User: What chemical problem does this site on the DUF4258 domain-containing protein from Candidatus Woesearchaeota pose for a nanobody?

Target: MSLRDKILGSEHVRERMEQRNISEKDIDAALNGEEISLDNGSTLRVGEVGDRHPSVVGDDITDYTVFNMTHKELVRYKRKHGAK

Starting nanobody: QVQLQESGGGLVQAGGSLRLSCAASERTSSIYAVGWFRQGPGKEREFAAAIIWSSGSTYYADSVKGRFTISRDNDKNTVYLQMNSLKPDDTAVYYCAAGTDSYFPPEEFESLYDYWGQGTQVTVSS

A model of the two together, with the target as the first chain:
């Protein structure tokens, strides 16, 4: 089972996609986007759809969620954690 | 659907204290984290403090650490922000926010907070 199948098969993720107006194409963009390893061991995957950054975060242990990261959040996060 | 109502803002002199309250709606079992964000004049909105509902774990921005204390009262579905040793730079509109995703560190991504109050003004005079 692919990561895409796991994510799009999750009731939680589907609920968040509807709540946050995130499409399957947005999920595909996130899964093909930049991967950022988080301090807690999870992975953040950041898509780029125009000026939007639909994102997937989590792992198989804590489950996944999807959200719309703003450009300002992405820049701030990279400066804080990736400015090395 | 979670509804949030802030209270306790106002005018206070530098060095003073203020306590903000954030009352959540009756359906608090879906809440993972409650956070306080603030936006000063001409500044971006920034994280101030957060608490994980189930564990009571707390998180603070460096600019408020040691001066602000976040706490909760489970019986009243209310989160408090005790602000001590206030400085003019603490002047801002303070927003209470709630997130229902159980994954992320609450201080990193404000976009994981789906529910926001209207904000309460805190003004610290010199």
């Amino acid at each position: 089972m692919s990561l895409r199948d796991k994510i799009l098969g999750s009731e939680h993720v589907r609920e968040r996609m509807e709540q946050r107006n995130i499409s399957e194409k947005d999920i595909d963009a996130a899964l093909n986007g930049e991967e950022i390893s988080l301090d807690n061991g999870s992975t953040l995957r950041v898509g780029e759809v125009g000026d939007r950054h639909p994102s997937v975060v989590g792992d198989d242990i804590t489950d996944y969620t999807v959200f719309n990261m703003t450009h300002k959040e992405l820049v701030r996060y990279k400066r804080k954690h990736g400015a090395k | 659907q979670v509804q949030l109502q802030e209270s306790g803002g106002g005018l206070v002199q530098a060095g003073g204290s203020l306590r903000l309250s954030c009352a959540a709606s009756e359906r608090t079992s879906s809440i993972y984290a409650v956070g306080w964000f603030r936006q000063g004049p001409g500044k971006e909105r920034e994280f101030a403090a957060a608490i994980i509902w189930s564990s009571g774990s707390t998180y603070y921005a460096d600019s408020v650490k040691g001066r602000f204390t976040i706490s909760r009262d489970n019986d009243k579905n209310t989160v408090y922000l005790q602000m001590n040793s206030l400085k003019p730079d603490d002047t801002a509109v303070y927003y209470c926010a709630a997130g229902t995703d159980s994954y992320f560190p609450p201080e990193e991504f404000e976009s994981l907070y789906d529910y926001w109050g209207q904000g309460t003004q805190v003004t610290v005079s010199s």

Reply: The site mixes charged helices with strands bearing hydrophobic side chains, so a binder must cover greasy surface while satisfying the polar groups beside it. The starting nanobody reaches it through its CDR3 loop. Numbering runs sequentially along each chain, without an antibody scheme. All structures and outcomes here are computed predictions, not experimental findings.

User: What happens when the binder's Leu112 goes to Lys?

Reply: The design is far less likely to bind, by the model. Leu112 packs against the target's Phe67, whereas the lysine variant has no reliable pose to inspect. A charge is probably a poor cover for that ring.

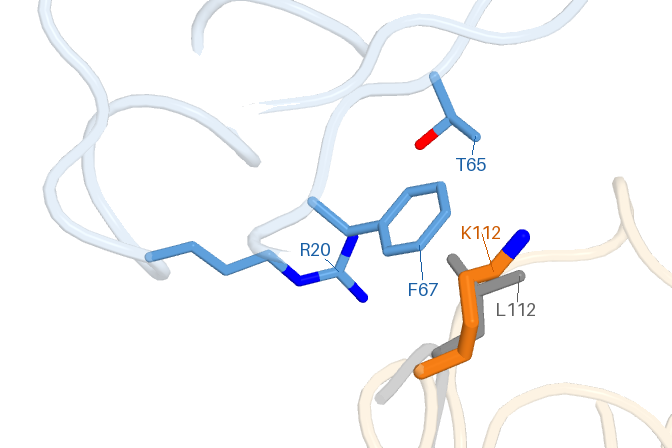
Leu112 to Lys near the target's Arg20, Thr65 and Phe67, with the old side chain gray, the new one orange and target residues blue. In every panel, a dashed line is a polar contact in that particular model; the description keeps to bonds found in a majority of the models.

User: And Ser111 to Arg?

Reply: The modelled interface deteriorates. Serine touches the target's Phe67 and hydrogen-bonds to Glu73 and the Asn68 backbone. Arginine forms a salt bridge with Glu73 but gives up that network, and the binder's Glu110 loses its backbone bond to Glu73. One charge pair apparently cannot replace them.

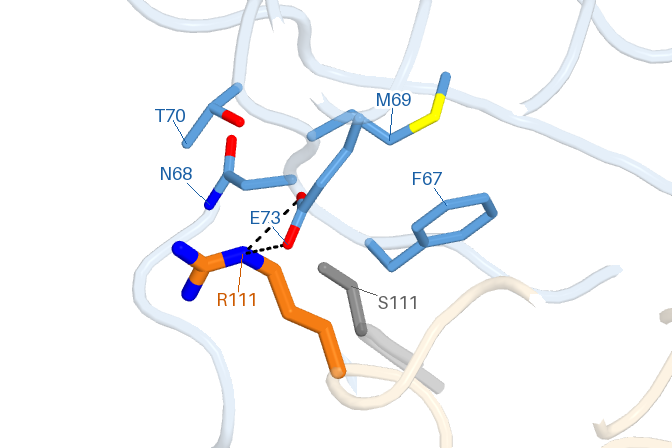
Ser111 to Arg, with the target's Phe67, Asn68 and Glu73.

User: How does Tyr103 to Asp fare?

Reply: It is predicted to be harmless, with no gain to carry forward. Tyrosine rests on the target's Val57 and Thr62. Aspartate keeps Thr62 and bonds to Asn40 through its backbone, perhaps offsetting the lost packing.

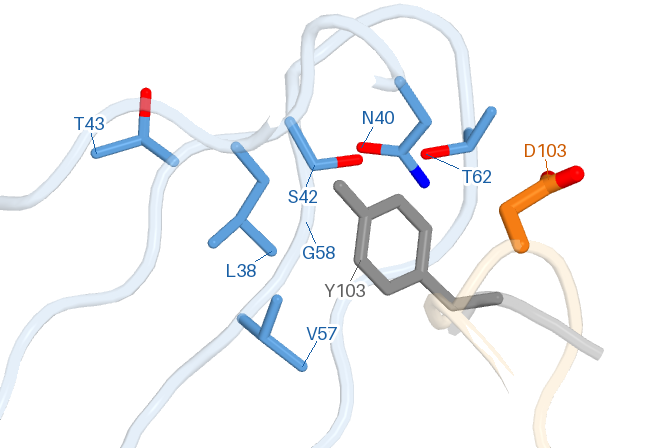
Tyr103 to Asp, with the target's Asn40, Val57 and Thr62.

User: What about Tyr103 to Ser?

Reply: Predicted binding is essentially unchanged, so the parent, the best design so far, stays. Serine keeps the target's Val57 and trades Thr62 for a hydrogen bond to the Asp63 backbone. The large ring seems dispensable in this parent.

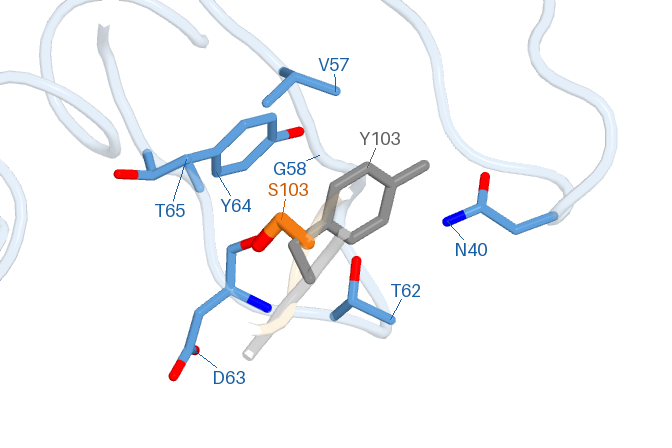
Tyr103 to Ser, with the target's Val57, Thr62 and Asp63.

User: What does Phe109 to Tyr do?

Reply: This mutation is predicted to weaken binding. Phenylalanine lies against the target's Phe67, Met69 and Tyr77. Tyrosine touches Glu73 but leaves Phe67, and the binder's Glu108 slips off Tyr77. The added hydroxyl may displace the ring on this hydrophobic patch.

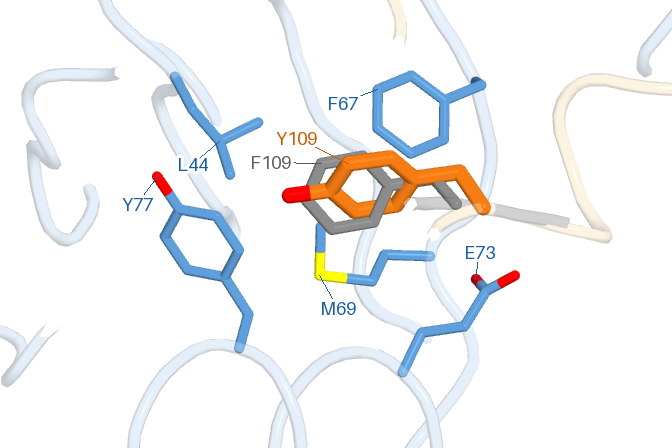
Phe109 to Tyr, with the target's Phe67, Met69, Glu73 and Tyr77.

User: And Ser29 to Asp, in CDR1?

Reply: The modelled interface holds about level, and the mutation is not kept. Neither residue makes a lasting contact with the target, so the new charge has no evident partner.

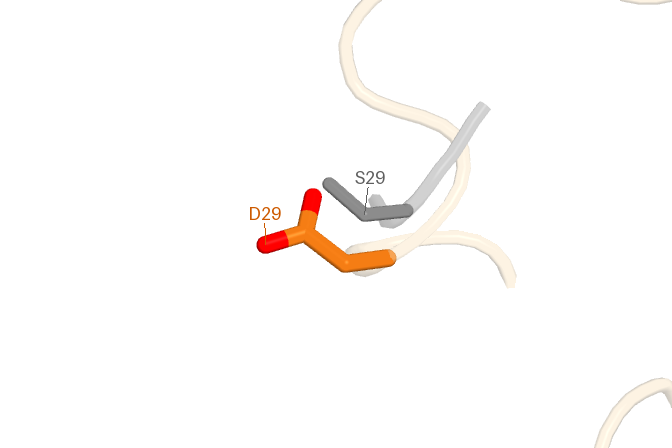
Ser29 to Asp, with no target residue near enough to be drawn.

User: How about Ser111 to His?

Reply: It is predicted to be harmful. Histidine still hydrogen-bonds to the target's Glu73 but loses Asn68 and Phe67. The binder's Glu110 also ends up near Glu73, where the two negative charges probably repel.

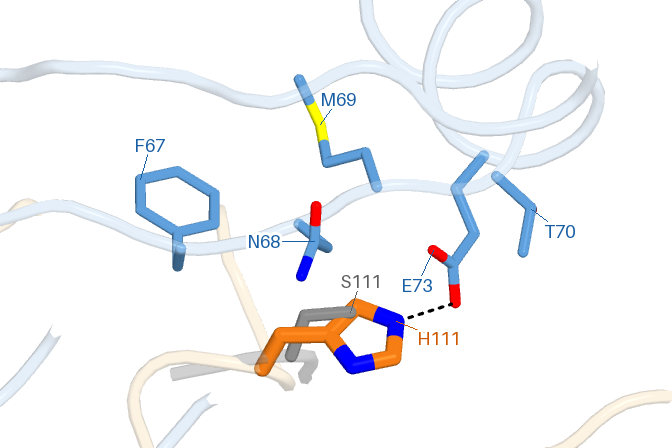
Ser111 to His, with the target's Phe67, Asn68 and Glu73.

User: What comes of Asp101 to Tyr?

Reply: The nanobody becomes less likely to bind, by the model. Aspartate forms salt bridges with the target's Arg16 and Arg20 and hydrogen bonds with His12 and Thr65. Tyrosine packs on His12 and Thr65 and bonds to the Asp63 and Tyr64 backbone. Although the binder's Asp114 picks up Arg16, this seems a poor exchange for a compact acid beside two arginines.

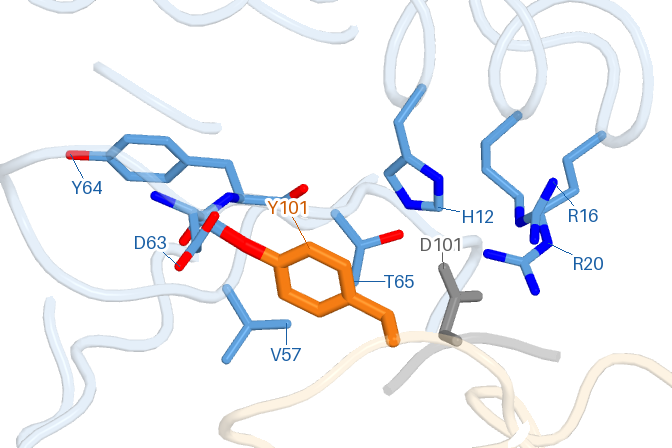
Asp101 to Tyr, with the target's His12, Arg16, Arg20 and Thr65.

User: And Thr100 to Gly?

Reply: The modelled interface improves, and this design becomes the parent. Threonine's hydrogen bond to the target's Arg16 goes, and glycine only grazes Arg16 and Arg20. Elsewhere, the binder's Phe104 settles against the target's Phe67 and Tyr77, and Tyr103 bonds to the Thr62 backbone. Glycine's flexibility plausibly lets the loop seat itself better.

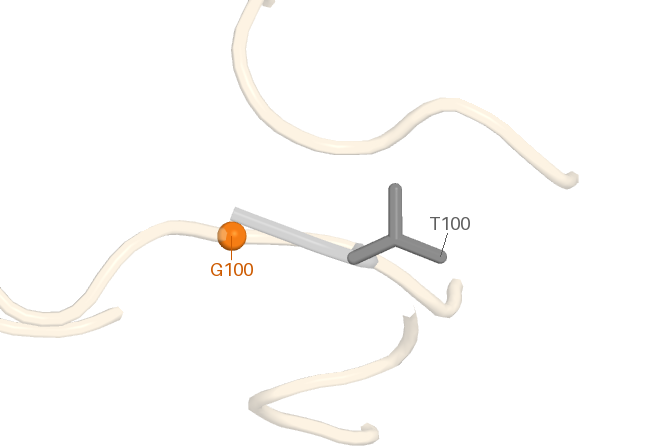
Thr100 to Gly, with the old binder laid onto the new pose and no target residue near enough to be drawn.

User: On that parent, what does Phe109 to Met do?

Reply: It is predicted to weaken binding sharply. Both side chains touch the target's Phe67, Met69, Glu73 and Tyr77, so the contacts do not explain the drop. A flexible chain may fit between aromatic neighbors less well than a rigid ring.

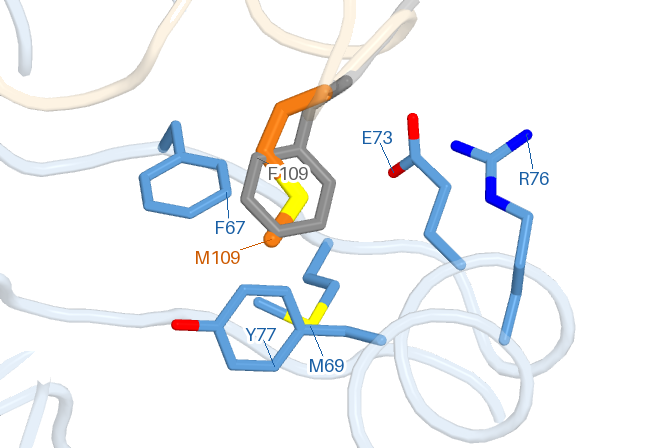
Phe109 to Met, with the target's Phe67, Met69, Glu73 and Tyr77.

User: What about Tyr103 to His?

Reply: This step is predicted to be helpful, and the new parent carries both Gly100 and His103. Histidine retains tyrosine's packing on the target's Val57 and Gly58 and its bond to the Asp63 backbone, while its Thr62 bond moves from backbone to side chain. Some packing disappears, as do the salt bridges from the binder's Asp101 to Arg16 and Arg20. The smaller polar ring may suit this loop edge, though the contacts alone do not account for the gain.

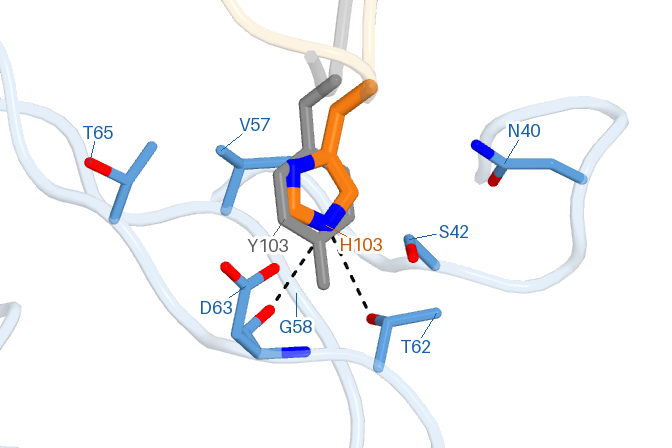
Tyr103 to His, with the target's Val57, Gly58, Thr62 and Asp63.

User: And His103 to Asp?

Reply: The modelled interface deteriorates. Aspartate keeps the target's Val57 but bonds to Asn40 and Ser42, abandoning Gly58, Thr62 and Asp63, which appear to be the better partners. Aspartate roughly matched tyrosine earlier, but it now faces a different parent.

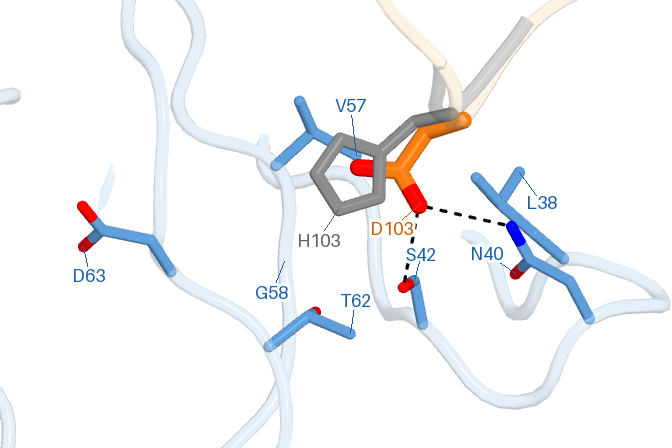
His103 to Asp, with the target's Asn40, Ser42, Val57, Thr62 and Asp63.

User: How does Glu108 to Trp turn out?

Reply: By the model, binding is less likely. Glutamate pairs with the target's Lys80, packs on Tyr77 and bonds to Arg76 through its backbone. Tryptophan touches Tyr77 and His81 but loses both polar links, and the binder's Phe104 leaves Tyr77. This basic helix face seems to prefer charge to bulk.

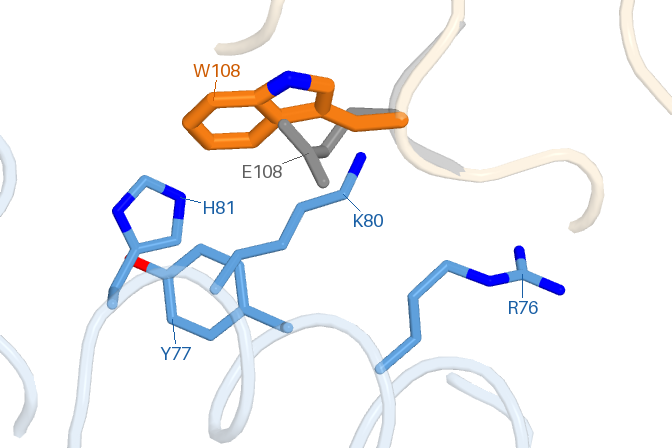
Glu108 to Trp, with the target's Arg76, Tyr77, Lys80 and His81.

User: What happens with Asp101 to Ser?

Reply: It is predicted to be very harmful. In this parent, aspartate simply packs on the target's Thr65, which serine hardly reaches. The binder's His103 shifts toward Thr65 and loses Gly58 and its Thr62 bond, suggesting that aspartate helps position the loop.

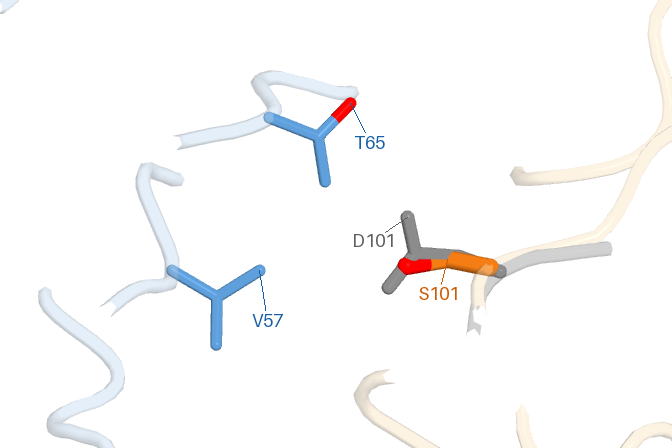
Asp101 to Ser, with the target's Val57 and Thr65.

User: And Asp101 to Asn?

Reply: The modelled interface deteriorates greatly. Asparagine preserves the packing on the target's Thr65, yet the binder's His103 swaps its Thr62 bond for one to Ser42. Since the shape is so similar, the negative charge probably matters even without a direct salt bridge.

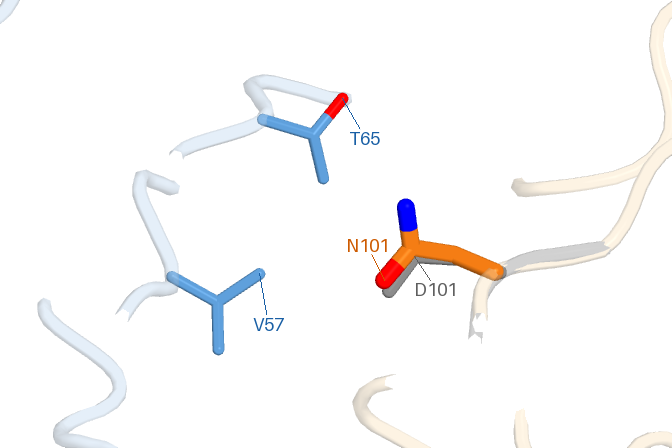
Asp101 to Asn, with the target's Val57 and Thr65.

User: What does Ser111 to Met give?

Reply: A design far less likely to bind, by the model. Methionine packs on the target's Phe67 and Glu73 but makes none of serine's hydrogen bonds to Asn68 and Glu73. The binder's Phe109 and Glu110 also lose Glu73. All three larger replacements miss the Asn68 backbone, pointing to a need for a small hydroxyl.

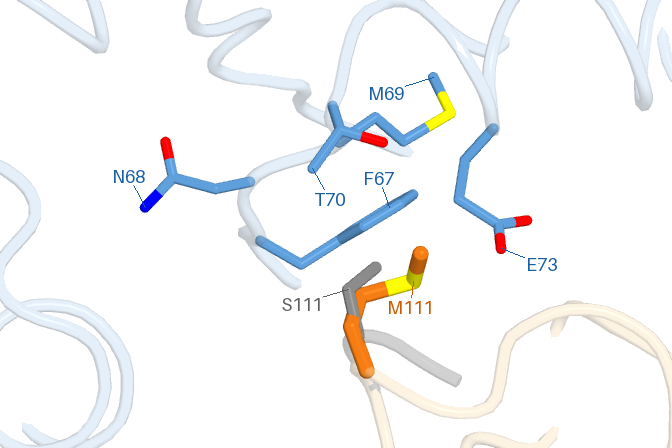
Ser111 to Met, with the target's Phe67, Asn68 and Glu73.

User: And Phe109 to Leu?

Reply: The mutation is predicted to weaken binding severely. Leucine keeps the target's Phe67 and Glu73 but loses Met69 and Tyr77, and the binder's Glu108 loses its bond to Arg76. Alongside the methionine and tyrosine results, this suggests the patch needs a flat, wholly nonpolar ring.

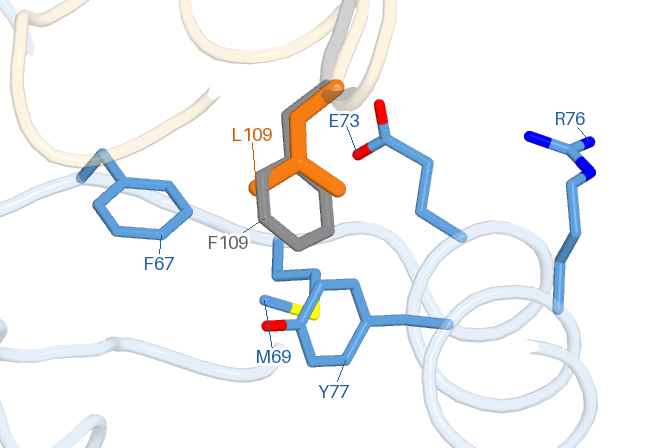
Phe109 to Leu, with the target's Phe67, Met69, Glu73 and Tyr77.

User: Which design comes out best overall?

Reply: The one combining Thr100 to Gly with Tyr103 to His. It is far more likely to bind than the start, by the model, and its interface is predicted with confidence.

Final nanobody: QVQLQESGGGLVQAGGSLRLSCAASERTSSIYAVGWFRQGPGKEREFAAAIIWSSGSTYYADSVKGRFTISRDNDKNTVYLQMNSLKPDDTAVYYCAAGGDSHFPPEEFESLYDYWGQGTQVTVSS

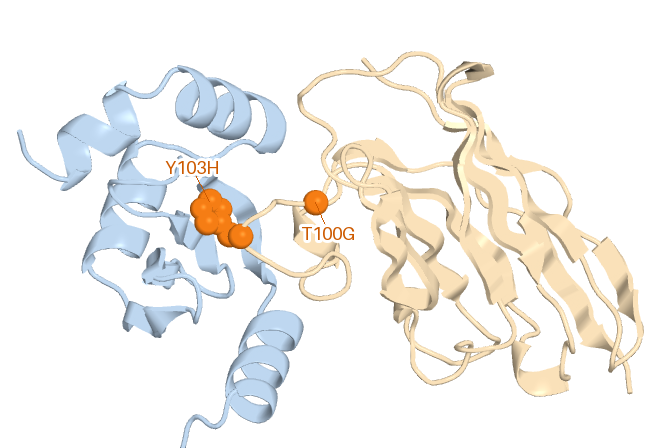
The whole final complex, with the target pale blue, the binder pale orange and side chains that differ from the start as orange spheres.

User: So what does this target want from a binder?

Reply: The predictions favor a hydrophobic center, with the binder's Phe104, Phe109 and Leu112 gathered around the target's Phe67, and both rings also reaching Tyr77. Around it they favor precise polar partners: a small Ser111 for the target's Asn68 and Glu73, His103 for Thr62 and Asp63, and an acidic Glu108 for Lys80. Within CDR3, they favor a flexible glycine at 100 and a negative charge at 101.

The binder's Asp114 and framework Glu44 also pair with the target's Arg20 and Lys72, though they, like Phe104, were never varied.

The changes to avoid, by the model, are lysine at binder position 112, bulk at 108 or 111, an aliphatic chain or added hydroxyl at 109, and a neutral residue at 101.